Q: The target is a PD-(D/E)XK nuclease family transposase: MINSLQIKLHKGQLDELKDEPASLLSFLNVIFKPLSANYEQLKHALEREFRPEGSPEVTRLNFDRIKFDENTGQGSFRIVLDIDYAFGCEDLVTHKKNQTSEWTFIVDYKLLIINLYSSPFIDSRSTAEEF

The starting binder is a nanobody: EVQLVESGGGLVQPGGSLRLSCAASGFDIELFKMSWVRQAPGKGLEWIGRILTSGTTEYNPSLESLVTISRDNSKNTLYLQMNSLRAEDTATYYCARTSFWYDYDEPKIFMDVWGQGTTVTVSS

Predicted complex (target, then binder):
């Protein structure tokens, strides 16, 4: 299953991304600030991705392995997350740590949006870059 | 196709002023950091300054009092205003698009599109 998100950007966020490229992690943390609508959309998308059975809840979420090409507006990142699963019996809770989800994104500089896509099955370029 | 074309070079007397233009096509200059670079005869490249996407300008400290970078986004054109010109300002002047890619921990910054240059000669 491929999840997709579309997030509206502000001009100042885009300027900071482009003018201060060392702040790319900060850019992701700002657009996915905890308690924001964007964060909840991402959290729900991850919970759908990790839900064959039981009731998953994301309990920790971090970004790493960030790539971005300014000329194309294309990038990728890995999410590292912890998940608690509750199964039909309330006494059974499973804790899974350091689960990963691979995402690609495209920034549209004129429309001021970022489109993000999960890649649960195929992102051969991102996974193939492991040396 | 992505292209930059400089114009406005020529002969100028010491103490004079000159404005160079850099017309861009194939991309919007407001979406990229844009730089001016010069090369005096027999010398290496010298960075003059840049304009950021925000409109903020940054200059080589040794040239800051002599130059002003601006842009007109509606004309997709970058400008370099030079004042109080001296013989050592004789050079070929280039505009360049500054881009980056980010790979895990830090950006790699580079100038990926260059113009052909325009020559400024300051008679001594």
């Amino acid at each position: 299953m491929i999840n997709s998100l579309q997030i509206k950007l502000h001009k100042g966020q885009l300027d900071e991304l482009k003018d201060e490229p060392a702040s790319l992690l900060s850019f992701l943390n700002v657009i996915f600030k905890p308690l924001s609508a964007n964060y909840e959309q991402l959290k729900h998308a991850l919970e759908r991705e990790f839900r064959p059975e039981g009731s998953p809840e994301v309990t920790r979420l971090n970004f790493d392995r960030i790539k971005f090409d300014e000329n194309t507006g294309q990038g990728s990142f890995r999410i590292v997350l912890d998940i608690d699963y509750a199964f039909g019996c309330e006494d059974l809770v499973t804790h899974k740590k350091n689960q990963t989800s691979e995402w690609t994104f495209i920034v549209d500089y004129k429309l001021l949006i970022i489109n993000l896509y999960s890649s649960p099955f195929i992102d051969s370029r991102s996974t193939a870059e492991e040396f | 196709e992505v292209q930059l074309v400089e114009s406005g070079g020529g002969l100028v007397q010491p103490g004079g002023s000159l404005r160079l233009s850099c017309a861009a096509s194939g991309f919007d200059i407001e979406l990229f950091k844009m730089s001016w670079v010069r090369q005096a005869p027999g010398k290496g490249l010298e960075w003059i300054g840049r304009i950021l996407t925000s409109g903020t300008t940054e200059y080589n400290p040794s040239l800051e009092s002599l130059v002003t970078i601006s842009r007109d986004n509606s004309k997709n054109t970058l400008y370099l205003q030079m004042n109080s010109l001296r013989a050592e300002d004789t050079a070929t002047y280039y505009c360049a698009r500054t881009s980056f890619w980010y790979d895990y921990d830090e950006p790699k910054i580079f100038m990926d599109v260059w113009g052909q240059g325009t020559t400024v000669t300051v008679s001594s």

A: Every structure here, and every gain, loss or tie, is computed rather than measured.

Q: If we introduce Phe110→Tyr, numbering each chain sequentially, should we expect the binder to improve?

A: No, expect a steep decline, so the starting design remains our template. This CDR3 phenylalanine has no stable contact with the target, yet adding a hydroxyl leaves the binder without a reliable placement. The contacts don't explain why.

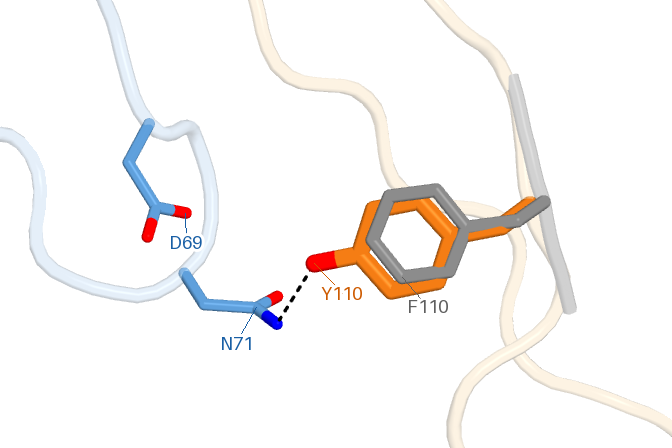
Phe110→Tyr near target Asp69 and Asn71, with the old side chain gray, the new one orange and target residues blue. Each close-up shows one of several predicted models, with close polar atoms joined by dashes; the description keeps to bonds found in a majority of the models.

Q: Does the Asp105→Gly variant bind the target more tightly than the template?

A: Yes, it is predicted to, and it becomes the template. Neither residue makes a lasting target contact from this CDR3 position. Losing a negative charge or giving the loop more freedom might help, but that is inference.

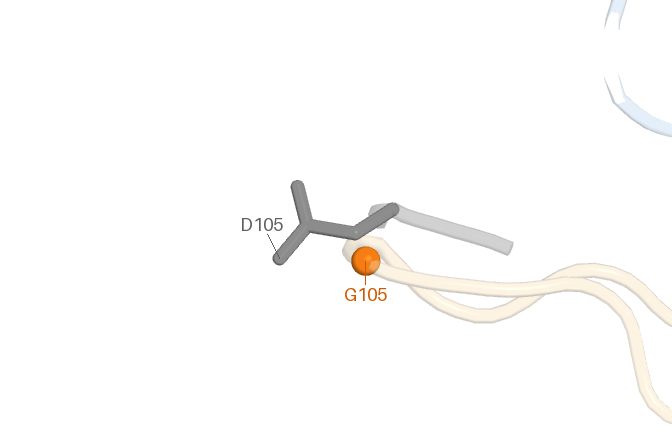
Asp105→Gly, with no target residue close enough to be drawn.

Q: Which direction does affinity move with Ile109→Tyr?

A: Predicted affinity stays about level, and the template keeps isoleucine. That CDR3 side chain only grazes target Pro21, whereas tyrosine rests against it. Binder Thr53 also gains a backbone hydrogen bond to target Lys11, but the added contacts bring no clear benefit.

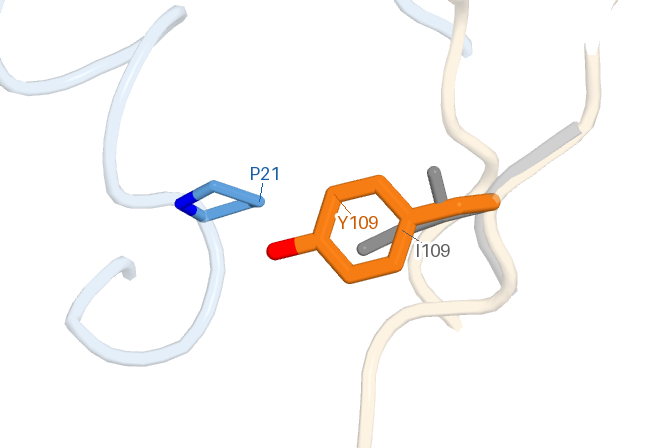
Ile109→Tyr beside target Pro21.

Q: Would the Ser99→His variant bind more weakly than the template, or more strongly?

A: Much more weakly, by prediction, so serine stays. In CDR3 it hydrogen-bonds to target Asn71, while the histidine variant has no dependable binding geometry. The ring may fit poorly where a small hydroxyl sits comfortably.

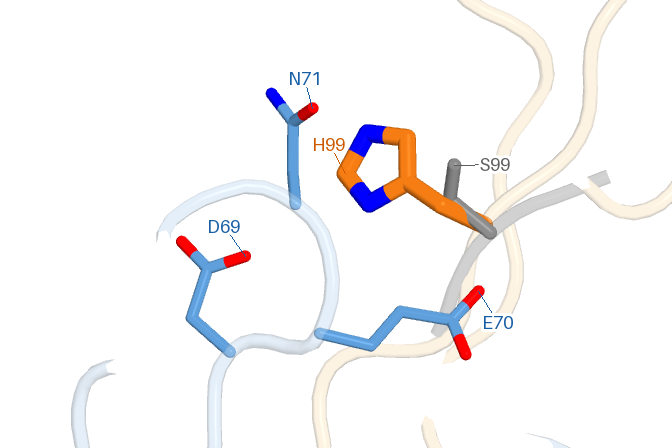
Ser99→His with target Asp69, Glu70 and Asn71.

Q: If we introduce Lys33→Asn, should we expect an improvement?

A: No, expect a large decline, and lysine is kept. From CDR1 it hydrogen-bonds to the backbone of target Lys18 and forms a salt bridge with target Glu70. The shorter, neutral asparagine keeps the hydrogen bond but loses the bridge. Binder Thr53 also loses its hold on target Asp19, though it gains the bond to target Lys11. The lysine probably both offsets an acidic patch and helps position the neighboring loop.

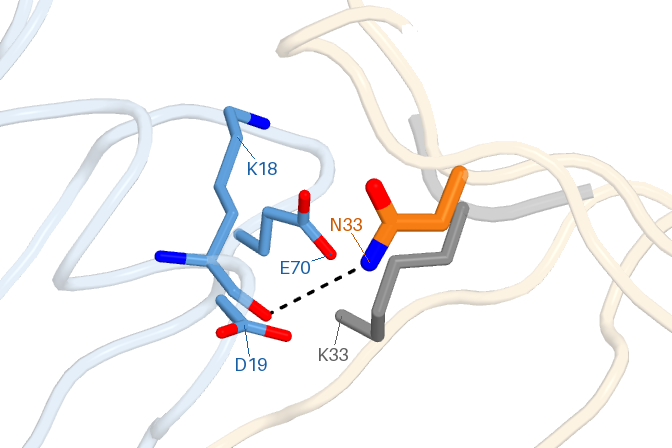
Lys33→Asn with target Lys18, Asp19 and Glu70.

Q: Does the variant with Leu52→Phe and Pro107→Ala bind more tightly?

A: No, modelled binding is far weaker, and neither replacement is kept. In the template, CDR2 Leu52 lies against target Asp19, and CDR3 Pro107 against target Pro21 and Ala22. The variant cannot be placed with confidence. Crowding by phenylalanine or loss of proline's rigidity could each be responsible.

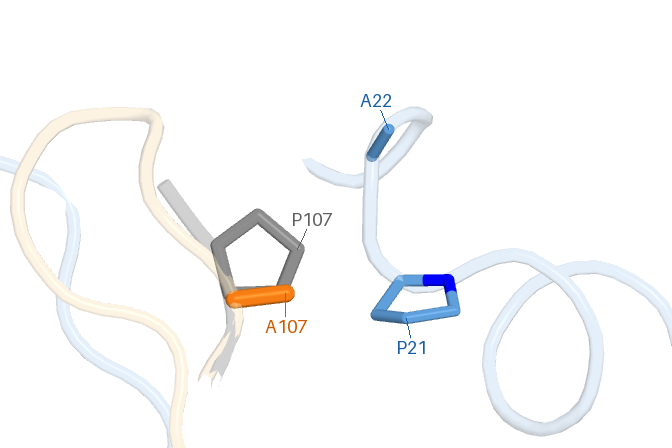
Pro107→Ala beside target Pro21 and Ala22.

Q: Which way does affinity move with Phe32→Trp?

A: Upward, in the prediction, and Trp32 joins Gly105 in the template. The CDR1 phenylalanine leans on target Glu70, while tryptophan covers target Asn71 too, so its broader ring probably fits this surface better. The bond from binder Thr53 to target Lys11 appears again, but it also accompanies variants that don't improve.

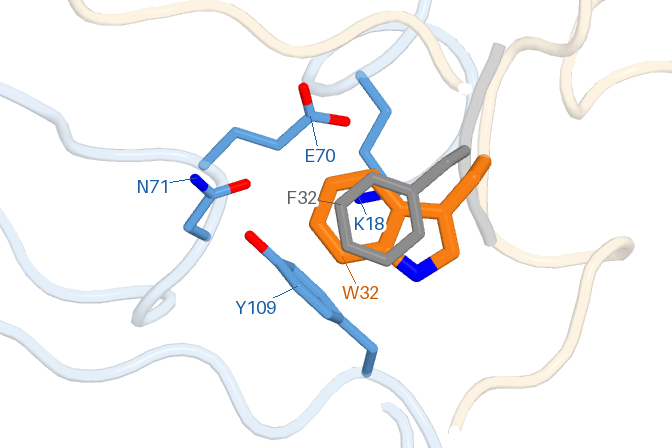
Phe32→Trp among target Lys18, Glu70, Asn71 and Tyr109.

Q: Would Ser54→Arg together with Phe100→Ile make binding weaker or stronger?

A: Far weaker is the expectation, so both are dropped. CDR2 Ser54 touches target Asp15 and makes a backbone hydrogen bond to target Asp19. CDR3 Phe100 nestles among target Lys18, Pro21, Phe68 and Glu70, pairing its backbone with that of Glu70. Arginine might seem suited to the nearby acids, but no convincing complex emerges, and the effects of the two replacements can't be separated.

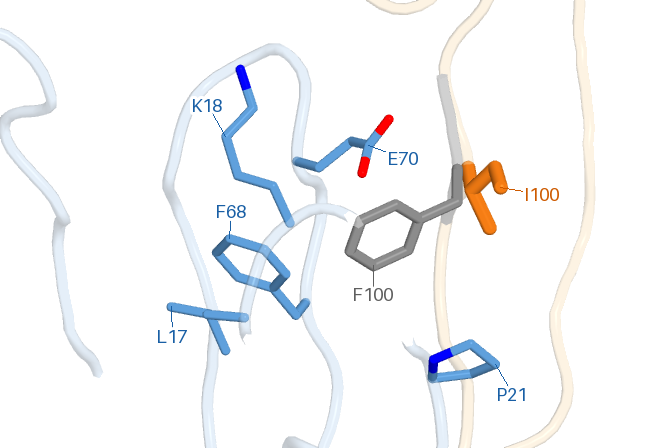
Phe100→Ile among target Leu17, Lys18, Pro21, Phe68 and Glu70.

Q: Should we expect Leu52→His to improve the binder?

A: No, expect a sharp decline; leucine stays. It rests against target Asp19, whereas histidine leaves the binder's position uncertain. A rigid ring may suit this spot less than an aliphatic chain, which would also fit the earlier variant containing Phe52.

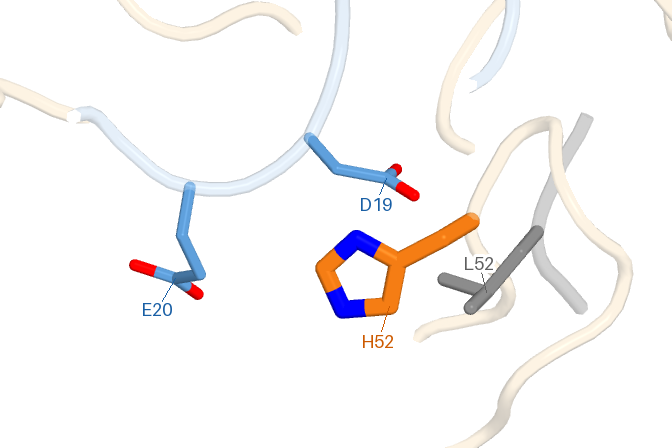
Leu52→His near target Asp19 and Glu20.

Q: Does combining Tyr104→Trp with Ile109→Tyr give tighter binding than the template?

A: Yes, computed binding is tighter, and both enter the template. In CDR3, Tyr104 contacts target Arg65 and Lys67. Tryptophan instead lies along target Asp64, Arg65 and Ile66, preserving the backbone pairing with Ile66. Binder Tyr109 again makes fuller contact with target Pro21. Since that replacement alone is neutral on an earlier template, tryptophan plausibly contributes more, though the two may cooperate.

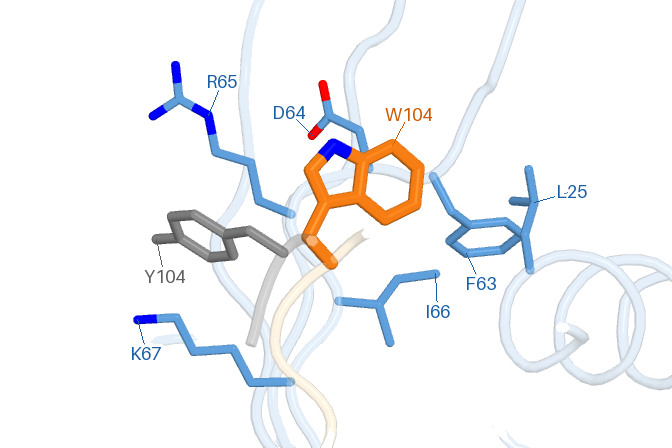
Tyr104→Trp with target Leu25 and the stretch from Phe63 to Lys67.

Q: Where does affinity go with Pro107→Ile?

A: Essentially nowhere, as modelled, so proline remains. It now touches only target Pro21, while isoleucine reaches target Ala22 as well. The position seems to tolerate another nonpolar side chain without rewarding the extra contact.

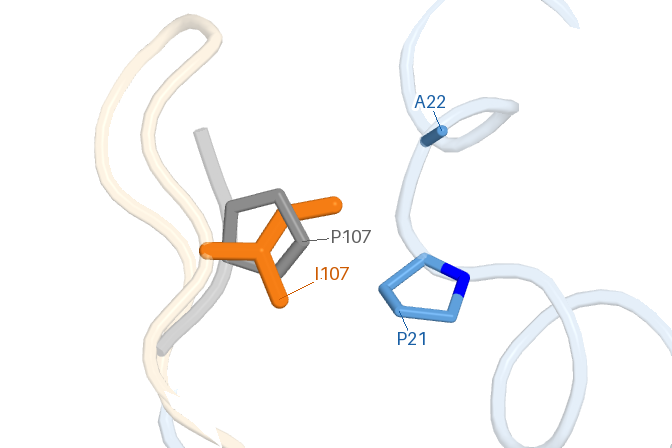
Pro107→Ile beside target Pro21 and Ala22.

Q: Would the variant with Asp28→Arg and Trp104→Met bind more weakly or more strongly?

A: Much more weakly, the prediction says, and the template stands. CDR1 Asp28 forms a salt bridge with target Lys110, while arginine reverses the charge and finds no steady partner. Met104 keeps the backbone bond to target Ile66, but its packing shrinks to target Arg65 alone. Binder Trp32 also loses a contact it has in this template with target Tyr109. Either replacement, or both, could account for the drop.

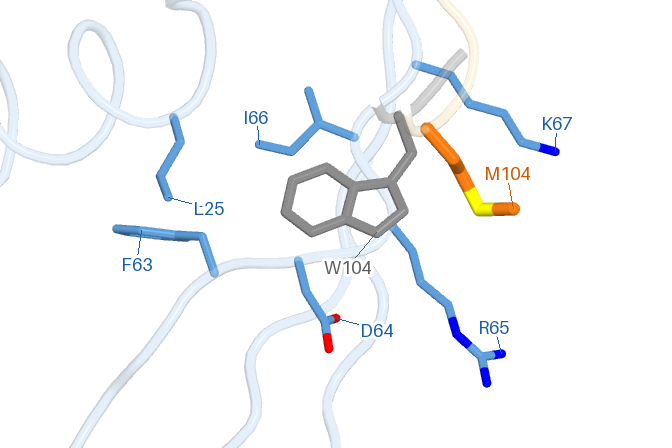
Trp104→Met with target Leu25 and the stretch from Phe63 to Lys67.

Q: If we introduce Ser99→Tyr, should we expect the binder to improve?

A: No, expect a decline, so serine is retained. Tyrosine presses against target Glu70 and Asn71, but serine's hydrogen bond to Asn71 disappears, as does the one from binder Asp112. Together with the histidine result, this suggests that bulk here disrupts a polar arrangement that packing doesn't replace.

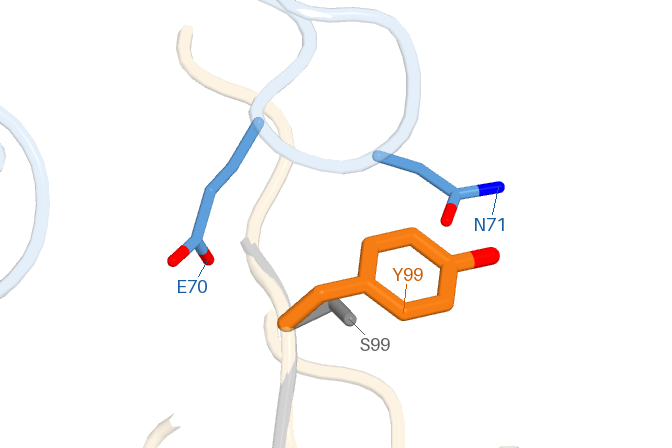
Ser99→Tyr beside target Glu70 and Asn71.

Q: Does the Phe100→Leu variant bind more tightly than the template?

A: No, predicted binding is far weaker, and phenylalanine stays. Its ring sits among target Lys18, Pro21, Phe68 and Glu70, whereas leucine yields no trustworthy complex. With only this position changed, the implication is that hydrophobicity isn't enough: the site probably needs a broad, flat ring.

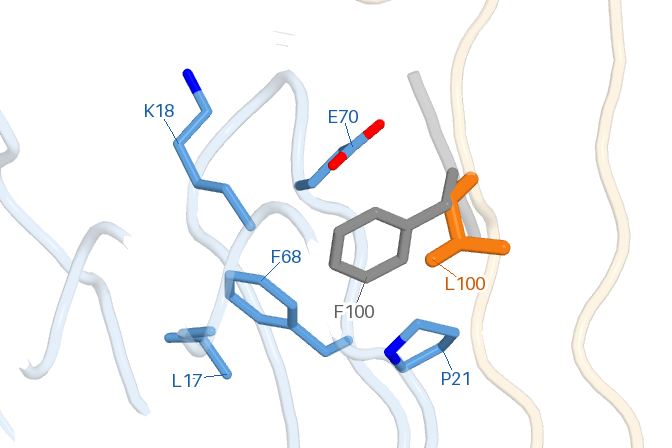
Phe100→Leu among target Leu17, Lys18, Pro21, Phe68 and Glu70.

Q: Which direction does affinity move with Phe100→Arg and Pro107→Phe?

A: Steeply downward in the prediction, so neither is adopted. Both original residues touch target Pro21, and the variant's placement is too uncertain to assign new contacts. Putting a charge where Phe100 packs is a plausible cause, given the sensitivity to leucine, but a bulky Phe107 may also contribute.

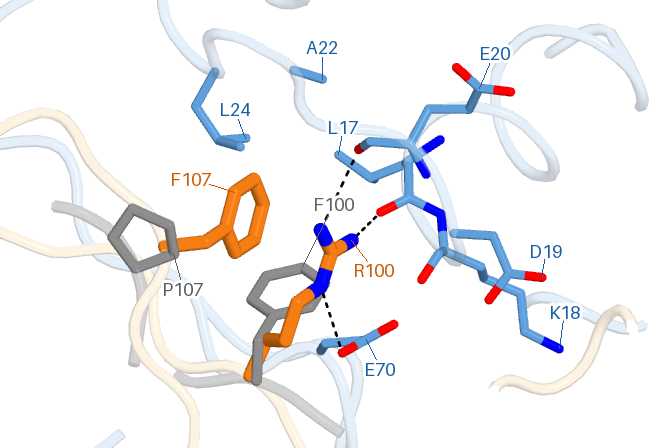
Phe100→Arg and Pro107→Phe with target residues including Lys18, Ala22, Leu24 and Glu70.

Q: Would Lys33→Arg with Thr53→Arg weaken binding or strengthen it?

A: It is expected to weaken it greatly, leaving the template unchanged. CDR2 Thr53 hydrogen-bonds to target Lys11, Asp15 and Asp19, while binder Lys33 links target Lys18 and Glu70. With the arginines, no reliable bound arrangement appears. They may be too bulky despite the nearby acids, though neither can be blamed individually.

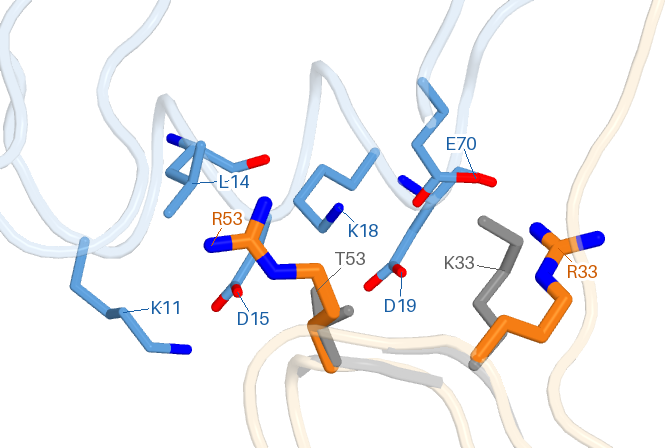
Lys33→Arg and Thr53→Arg laid onto the template's pose, with target Lys11, Leu14, Asp15, Lys18, Asp19 and Glu70.

Q: If we introduce Lys33→Leu and Thr98→Asn, should we expect an improvement?

A: No, expect a large decline, and both are set aside. Binder Thr98 only brushes target Glu70, whereas binder Lys33 forms the salt bridge to it. The variant has no well-defined position on the target. Leucine's inability to form that bridge fits the Lys33→Asn result, but a cost from Asn98 can't be excluded.

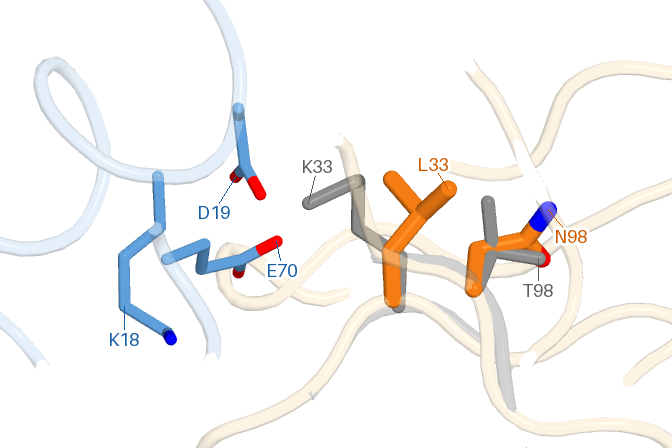
Lys33→Leu and Thr98→Asn laid onto the template's pose, with target Lys18, Asp19 and Glu70.

Q: Which design comes out best overall?

A: The one carrying Phe32→Trp, Tyr104→Trp, Asp105→Gly and Ile109→Tyr. It is predicted to be far better than the start, with a confidently modelled interface.

Its sequence is: EVQLVESGGGLVQPGGSLRLSCAASGFDIELWKMSWVRQAPGKGLEWIGRILTSGTTEYNPSLESLVTISRDNSKNTLYLQMNSLRAEDTATYYCARTSFWYDWGEPKYFMDVWGQGTTVTVSS

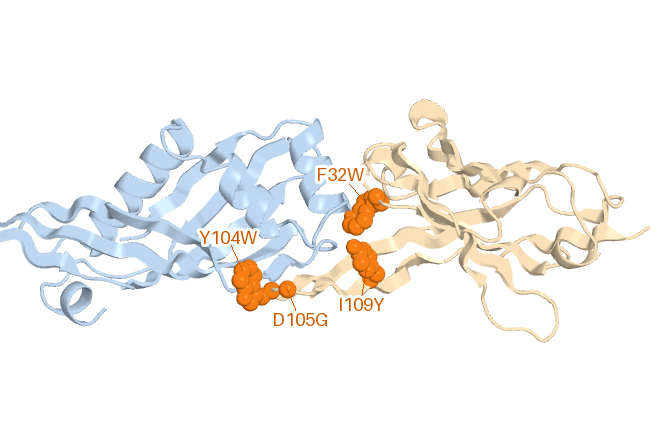
The whole final complex, with the target pale blue, the binder pale orange and side chains that differ from the start as orange spheres.

Q: What does this target want from a binder?

A: The predictions favor an aromatic CDR3 that also pairs with the target's backbone: binder Phe100 with target Glu70, Tyr102 with target Phe68, and Trp104 with target Ile66. Phenylalanine at 100 has the most direct support, while Tyr102 is never varied. Glycine is preferred to aspartate at binder position 105. Beside target Pro21, proline or isoleucine serves at 107, and tyrosine at 109 accompanies a gain only alongside Trp104.

In CDR1, they favor a broad tryptophan at 32, lysine at 33 to meet target Glu70, and probably aspartate at 28 for target Lys110. CDR2 meets target Asp15 and Asp19 with aliphatic Leu52 and the small, polar Thr53 and Ser54. Binder Ser99 and Asp112 supply hydrogen bonds to target Asn71.

The predictions argue against rings at binder positions 52 and 99, tyrosine at 110, and giving up Lys33 or Phe100. Every variant that adds arginine also fares badly, though each carries two replacements. Added bulk appears most useful where it extends an existing aromatic contact and leaves the surrounding hydrogen bonds and salt bridges intact.